The starting design is a helical minibinder of 87 residues that lays its second and third helices against a sortase-related acyltransferase from the halophilic archaeon J07HX64.

Target sequence: MGQSGEIQFRQAKPEDAPDVLEIKQAAIETAGDTYSETQIQAWRPTDEALPAFKQATASDQFVVLLAETDNEPAGYGVLNIDEARVDAVFVDPEHSREGLGSSLVSQLETRGQMMGLSELTVVSSLNAQPFYESLGYEPFESRTRTIDDTELEFVAVRKTLED

Starting design: ISEEEVKEIMENVEKNLKKAYEEVKKLKEKGASEEEGLEFFGKINRKLLMKYYKKYGDDVDDIMRILMERYPIFKAFVKAIKELYNQ

Predicted complex (target, then binder):
């Protein structure tokens, strides 16, 4: 059933960092209806993010998943086990509307549950808030981040994981 | 992951969770709350499982199966901890 066009998940490796950076950059560029161009440019990662991603793939504190379709990177997700927090879910816009984002969140939730986590939080971008709400997350706190002297608003959302 | 390795992992997980449970009992005797005991137990569980998760990363389907199979053991110990505090 999943021979062609099937979404495959694997643990990300340090060598995936360039593809992950490109996915995140492309996904952030789609937020222009919610954030100003100045905010998008401040939020958009540069090569300076590569070392932190590589460290996360090797760390016992993070689950780092890569979603592939036809053996090409299509999305990724990061779960911070110690903080019980989803740190990232980003999907390549060319693969949007294929259910990849919800699949990534589901994969992270299952891993968190199996590791004994009972609740997950996410600091969601404003444009992604409806996505997380559709998955059962509910908002509980507004967050503001300053990146390169630019303020961006985010919203913290949470979900109780069922047994 | 071979069936023998799975069995060894399952036995080691159970052994370490039993050991962690005995430590929770000692913590309770020293005044730790239920929340503190569960957090200690949960940390031991997560550290153990993340080591296997990272070690067998190329076999995602197999490692997830192992995690799911041992989850009832984890839940049984969580229940036992709660019963310690609800005597």
């Amino acid at each position: 059933m999943g021979q062609s066009g099937e979404i495959q998940f694997r643990q990300a490796k340090p060598e995936d960092a360039p593809d992950v950076l490109e996915i995140k950059q492309a996904a952030i560029e789609t937020a222009g209806d919610t954030y100003s161009e100045t905010q998008i440019q401040a939020w958009r990662p540069t090569d300076e993010a590569l070392p932190a991603f590589k460290q996360a793939t090797a760390s016992d504190q993070f689950v780092v998943l890569l979603a592939e379709t036809d053996n090409e990177p299509a999305g990724y997700g990061v779960l911070n086990i110690d903080e019980a927090r989803v740190d990232a879910v980003f999907v390549d816009p060319e693969h949007s509307r294929e259910g990849l984002g919800s699949s990534l969140v589901s994969q992270l939730e299952t891993r968190g549950q199996m590791m004994g986590l009972s609740e997950l939080t996410v600091v969601s971008s404003l444009n992604a808030q409806p996505f997380y709400e559709s998955l059962g997350y509910e908002p509980f706190e507004s967050r503001t981040r300053t990146i390169d002297d630019t303020e961006l608003e985010f919203v913290a959302v949470r979900k109780t994981l069922e047994d | 992951i071979s069936e023998e390795e799975v069995k060894e992992i399952m036995e080691n997980v159970e052994k370490n969770l039993k050991k962690a449970y005995e430590e929770v009992k000692k913590l309770k005797e020293k005044g730790a709350s239920e929340e503190e005991g569960l957090e200690f137990f949960g940390k031991i569980n997560r550290k153990l499982l993340m080591k296997y998760y990272k070690k067998y990363g190329d076999d995602v389907d197999d490692i997830m199966r192992i995690l799911m199979e041992r989850y009832p053991i984890f839940k049984a110990f969580v229940k036992a901890i709660k019963e310690l505090y609800n005597q």

All structures and outcomes described here are model predictions, plausible but untested by experiment.

From helix 2, the binder's Arg46, Leu49, Met50 and Tyr53 gather around the target's Met115, while Lys54 hydrogen-bonds to the target backbone at Thr57, Ser59 and Phe62. Helix 3 runs past the target's Arg111 and Met114 toward Asp163. Each round mutates the working design, the best binder so far, and is judged against it.

Round 1 tries Y53W/K54R/Y71L. Of the two, the working design and this variant, the better predicted binder is the working design, by far. The variant cannot be placed reliably. Tryptophan lacks the hydroxyl with which the binder's Tyr53 can bond to target Arg111, and leucine cannot replace Tyr71's bond to target Asp163. Any of the mutations could be responsible.

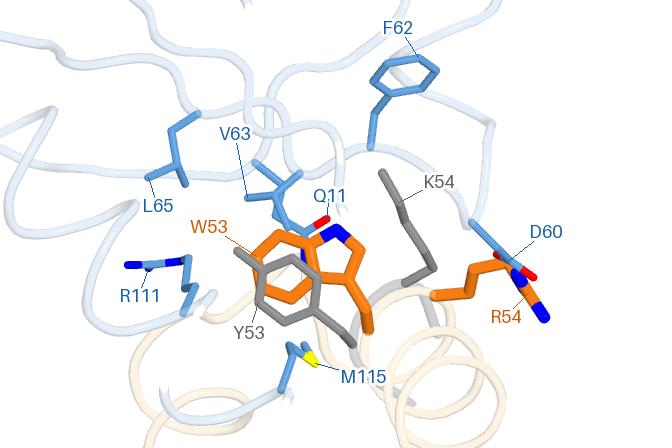
Y53W and K54R, overlaid on the earlier pose near target Gln11, Asp60 and Arg111, with old side chains gray, new ones orange and target residues blue. These views use one predicted model apiece and draw its polar contacts as dashes; the text follows the consensus of the predictions, so the two can differ.

Round 2 brings D58Y/V60D/L67V. Per the run, the set appears to compromise predicted binding severely, and no dependable pose emerges. Tyrosine cannot keep the salt bridge from binder Asp58 to target Lys13. Aspartate puts a charge where Val60 touched target Arg10, and valine shortens Leu67's reach toward target Met114 and Met115.

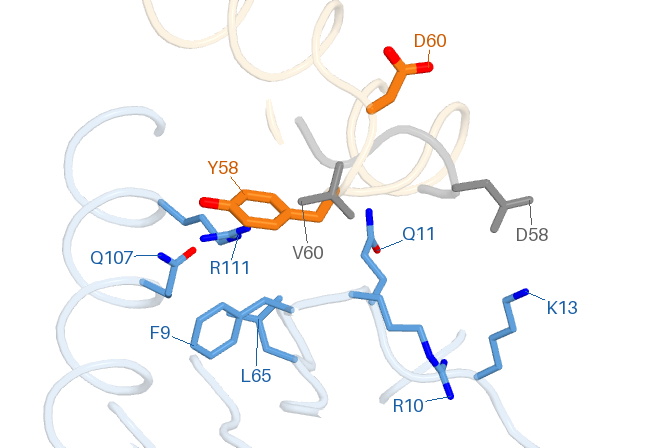
D58Y and V60D, overlaid on the earlier pose near target Arg10, Gln11 and Lys13.

Round 3 tests K54R/V60L/M64H. Per the model, these mutations probably impair recognition greatly. The binding mode is uncertain, but arginine's broad, flat head may not fit the backbone carbonyls that receive the binder's Lys54. Leucine adds bulk at position 60, and histidine replaces the flexible Met64 that lay against target Arg111.

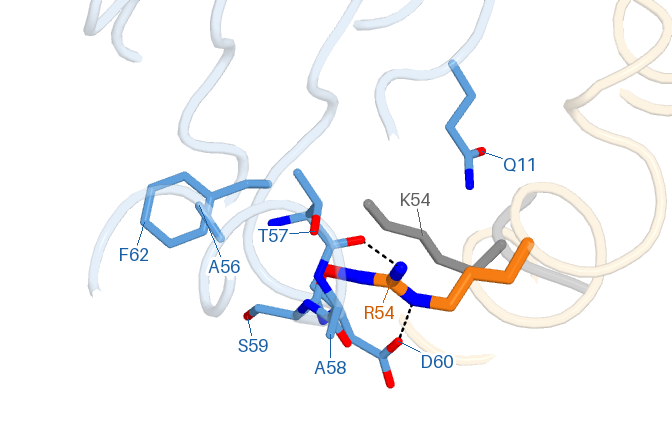
K54R beside target Thr57, Ser59, Asp60 and Phe62.

In round 4, the R46M/L67I/F74H variant looks, by prediction, like a much worse binder than the working design. It finds no settled position. The binder's Arg46 rested against target Ile81, Met115 and Leu117, and Phe74 against Gly116. The replacements, with isoleucine's branching at 67, may reshape this largely nonpolar patch unfavorably.

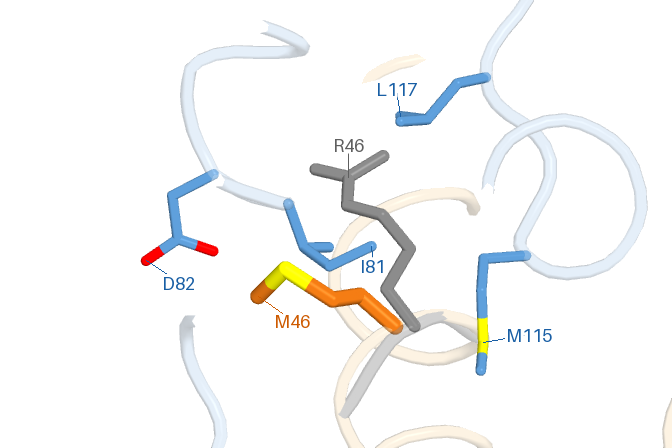
R46M, overlaid on the earlier pose near target Ile81, Met115 and Leu117.

Round 5 makes Y53H/P72D/F74R. The variant's predicted affinity, set against the working design, comes out behind. Binder His53 retains tyrosine's contacts, and position 72 stays off the interface. Arg74, however, leaves target Gly116, and binder Asn45 loses its bond to the target's Met115 backbone. New bonds to target Gln11 apparently do not compensate.

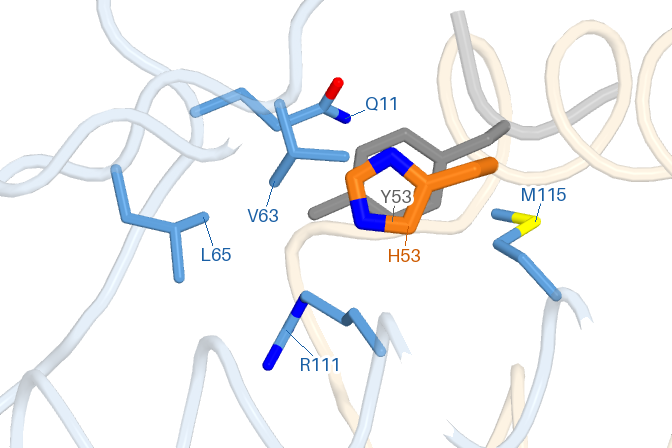
Y53H among target Gln11, Val63, Arg111 and Met115.

Round 6 introduces G57P/L67I/F74A. Between this variant and the working design, the model strongly prefers the working design. Binder Pro57 gains a backbone bond to target Gln11 and touches Lys13, but Tyr53 loses its own backbone bond to Gln11. Ile67 gives up target Met115 and Ala74 gives up Gly116, suggesting that gains in the loop are outweighed by looser packing along helix 3.

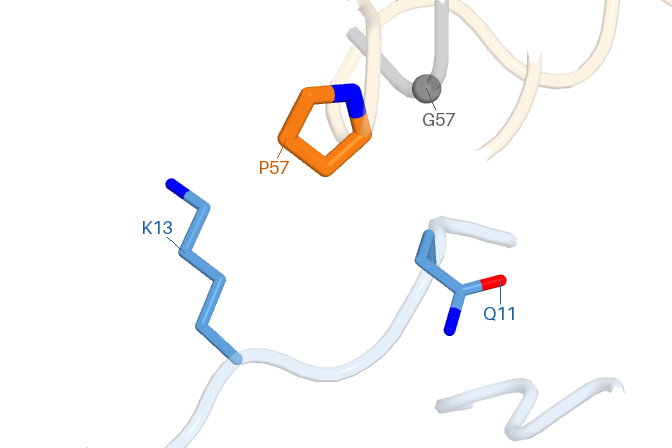
G57P beside target Gln11 and Lys13.

Round 7 tries K7R/Y53N/A80K, which appears to weaken computed binding sharply. No trustworthy complex results. Binder positions 7 and 80 had no lasting target contact, so suspicion falls on Asn53, probably too small to span target Gln11, Val63, Arg111 and Met115 as tyrosine does.

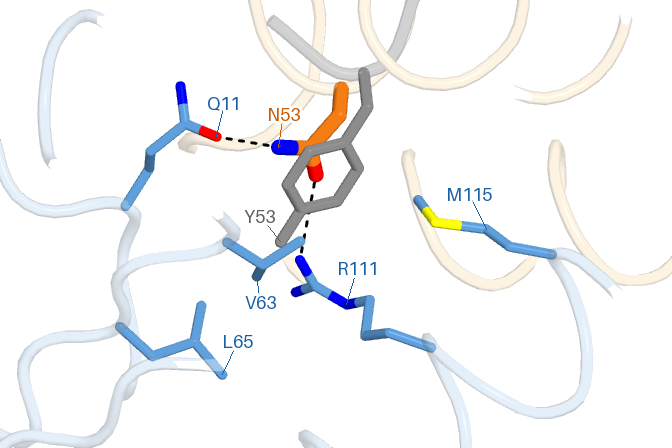
Y53N near target Gln11, Val63, Arg111 and Met115.

Round 8 tests V60D/M64Q/K75H. Per the model, this combination probably impairs recognition. All the new side chains lose touch with the target: binder position 60 with Arg10, 64 with Arg111, and 75 with Asp163, its salt-bridge partner. Binder Tyr71 also leaves target Gln113 and Met114, as though helix 3 were peeling away.

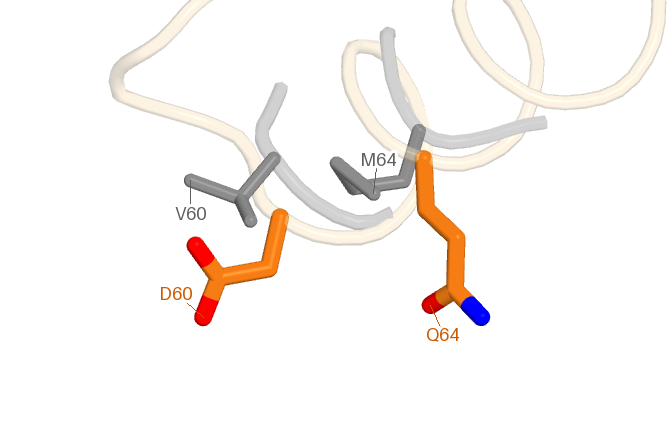
V60D and M64Q, with the old binder overlaid on the new pose and no target residue near enough to draw.

In round 9, the K54A/Y71Q/K75L variant looks far worse than the working design in predicted binding. Its placement is unresolved. Alanine removes the amino group by which binder Lys54 holds the target backbone, glutamine removes Tyr71's ring from target Met114, and leucine cannot pair with target Asp163. Both ends of the interface plausibly suffer.

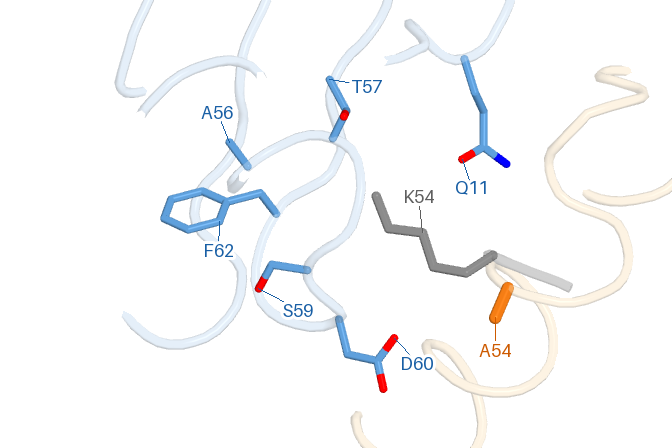
K54A, overlaid on the earlier pose near target Thr57, Ser59 and Phe62.

Round 10 makes E34L/G57A/V60E. Its predicted affinity comes out far ahead of the working design's. Where binder Val60 touched target Arg10, Glu60 hydrogen-bonds to Gln11 and forms a salt bridge with Arg111. Its extra methylene may provide the reach that aspartate lacked in round 8. Ala57 rests on target Gln11, which glycine only grazed, while Leu34 makes no steady contact. The credit cannot be divided, and all three mutations enter the working design.

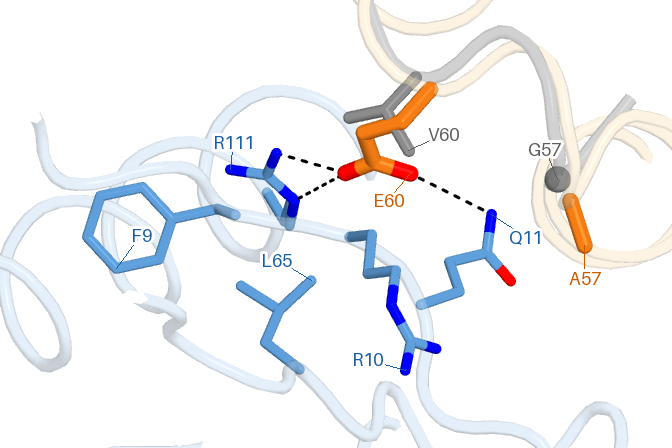
V60E and G57A near target Arg10, Gln11 and Arg111.

Round 11 brings E8K/N45Y/A57N. Of the variant and the working design, the better predicted binder is neither. Binder Tyr45 trades asparagine's bond to the target's Met115 backbone for one to Met114, and lies against Met115 and Gly116. Asn57 touches target Gln11 as alanine did, and Lys8 stays clear. The added contact brings no evident net gain, and nothing is kept.

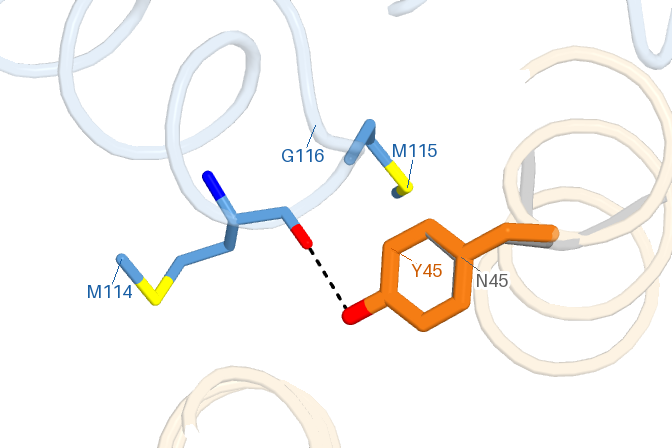
N45Y beside target Met114, Met115 and Gly116.

Round 12 tries M50Q/K54S/L67M. Per the run, predicted binding appears badly compromised, and the model cannot settle on a pose. Glutamine puts a polar amide where binder Met50 nestled among target Phe62, Val63, Ile81 and Met115. Serine is probably too short for Lys54's backbone bonds. Leu67 was by now only brushing the target, making its replacement a less obvious cause.

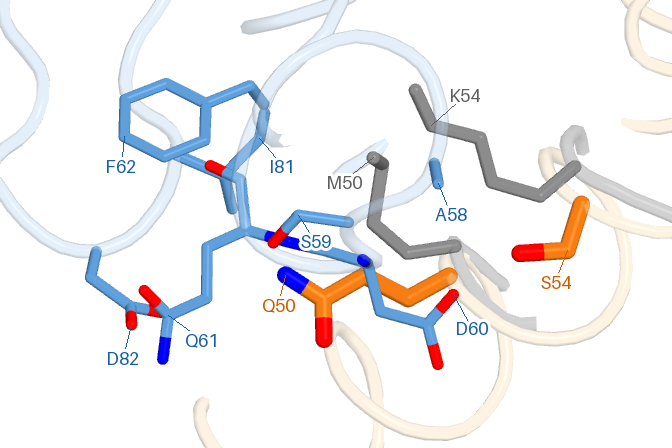
M50Q and K54S, overlaid on the earlier pose near target Asp60, Phe62 and Ile81.

Round 13 tests N45L/E60A/F74Y, which the model expects to impair recognition greatly. Binder Ala60 loses glutamate's bonds to target Gln11 and Arg111, Leu45 loses the bond to the Met115 backbone, and Tyr74 only skims Gly116. This fits an important role for Glu60 without isolating it.

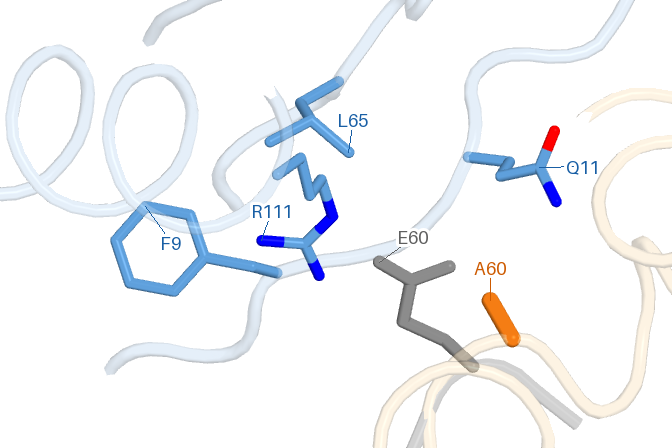
E60A near target Gln11 and Arg111.

In round 14, the N45Y/D62S/I63V variant looks like a better binder than the working design in the model. Binder Tyr45 again bonds to the target's Met114 backbone and covers Met115. Ser62 makes no steady contact, the binder's Val63 grazes target Gln11, and Leu67 settles against Met114. Since N45Y also appeared in the neutral round 11, its companions may matter in either round. All three mutations are carried forward.

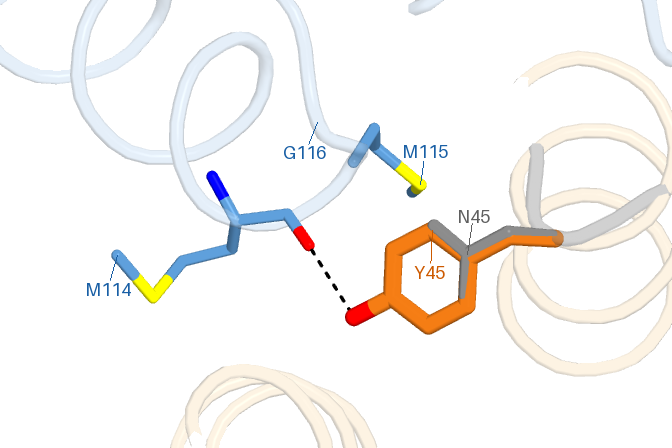
N45Y next to target Met114, Met115 and Gly116.

Round 15 makes Y45W/L67I/Y71F. Set against the working design, its computed affinity comes out behind. Binder Trp45 reproduces tyrosine's contacts, but Ile67 again loses target Met115, and Phe71, lacking a hydroxyl, drops the bond to target Asp163. Binder Met50 and Tyr53 also slip from target Phe62 and Arg111, respectively. Small changes in shape and polarity seem to add up.

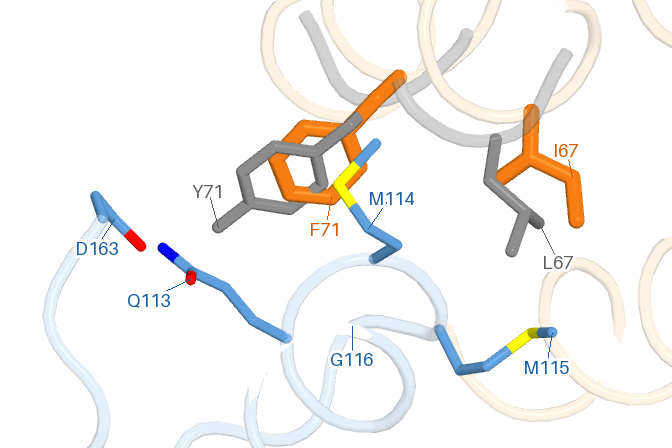
Y71F and L67I near target Met114, Met115 and Asp163.

Round 16 introduces R46Y/K54Y/D58W. Of the two designs, the working design is predicted to bind far better. The variant has no credible docked position. Rigid aromatics replace the flexible Arg46 and the binder's Lys54 and Asp58, probably sacrificing the bonds to the target backbone and the salt bridge to target Lys13.

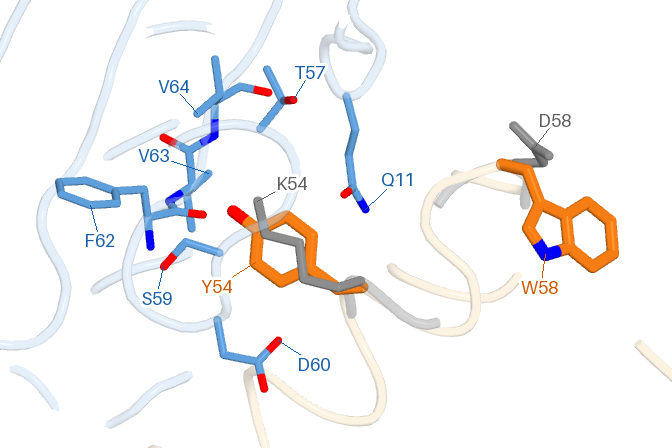
K54Y and D58W, overlaid on the earlier pose near target Gln11, Thr57 and Phe62.

Round 17 tries M50S/K51L/Y71W, which appears to cut predicted binding steeply. Binder Ser50, Leu51 and Lys47 all engage target Asp60, and Trp71 trades the bond to target Asp163 for one to the Gln113 backbone. Yet serine abandons methionine's contacts with target Phe62, Val63, Ile81 and Met115. New surface contacts probably cannot repay an emptied hydrophobic patch.

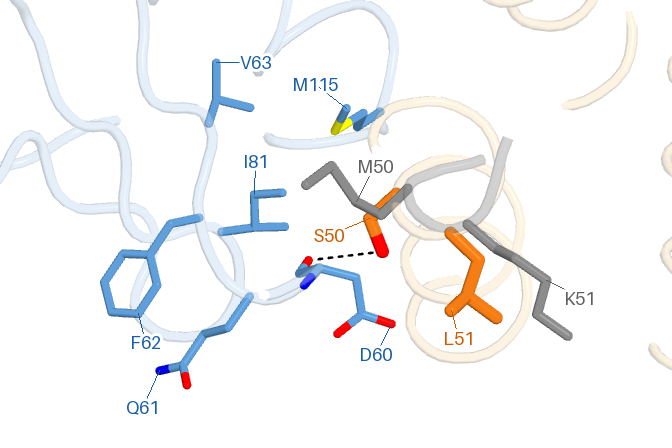
M50S and K51L near target Asp60, Phe62, Ile81 and Met115.

Round 18 tests Y53Q/R65E/F74R. Per the model, recognition is probably much impaired. Binder Gln53 hydrogen-bonds to target Gln11 and Arg111 but no longer lies against Arg111 or Met115. Arg74 still touches target Gly116, and Glu65 has no steady partner. Binder Ala57 and Glu60 both lose their hold on Gln11, suggesting that the ring at 53 helps organize its neighbors.

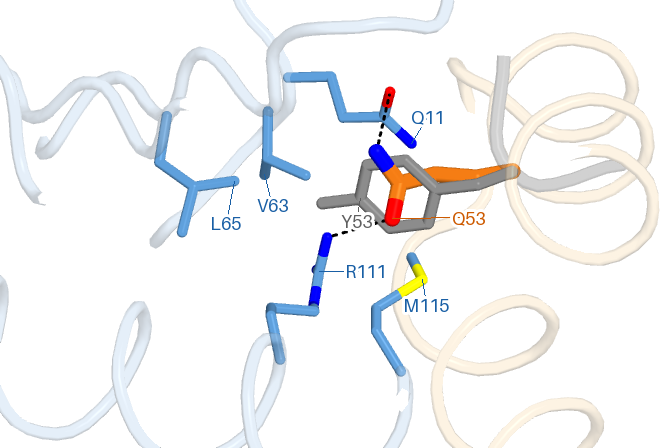
Y53Q among target Gln11, Val63, Arg111 and Met115.

The best design overall comes from round 14 and carries E34L/N45Y/G57A/V60E/D62S/I63V. It is predicted to bind far better than the start, with a confidently modelled interface.

Final design: ISEEEVKEIMENVEKNLKKAYEEVKKLKEKGASLEEGLEFFGKIYRKLLMKYYKKYADDEDSVMRILMERYPIFKAFVKAIKELYNQ

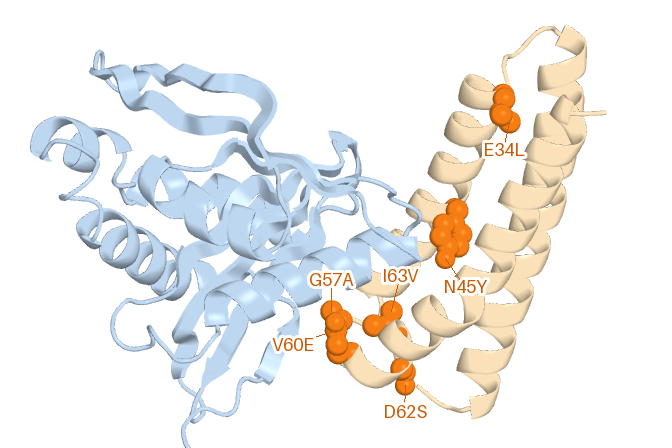
The final complex, with the target pale blue, the binder pale orange and side chains that differ from the start as orange spheres.

The predictions favor a binder that encloses the target's Met115 and Met114 with sizeable side chains. Arg46, Leu49, Met50 and Tyr53 do this from helix 2, with Tyr45 bonding to the target backbone at the edge. Leu67, Met68 and Tyr71 do it from helix 3, while Met64 lies against target Arg111 and Phe74 covers Gly116.

Around this core, the predictions favor polar groups of the right reach: lysine at 54 for the target's backbone carbonyls, aspartate at 58 for Lys13, glutamate at 60 for Gln11 and Arg111, and tyrosine hydroxyls at 53 and 71 for Arg111 and Asp163. Alanine at 57 fits against target Gln11. They disfavor polar replacements for Met50, branching close to the backbone at 67, aspartate or alanine at 60, and every substitution tried for Tyr53, Lys54, Tyr71 or Phe74. Because mutations always came in groups, these preferences are inferences from recurring patterns.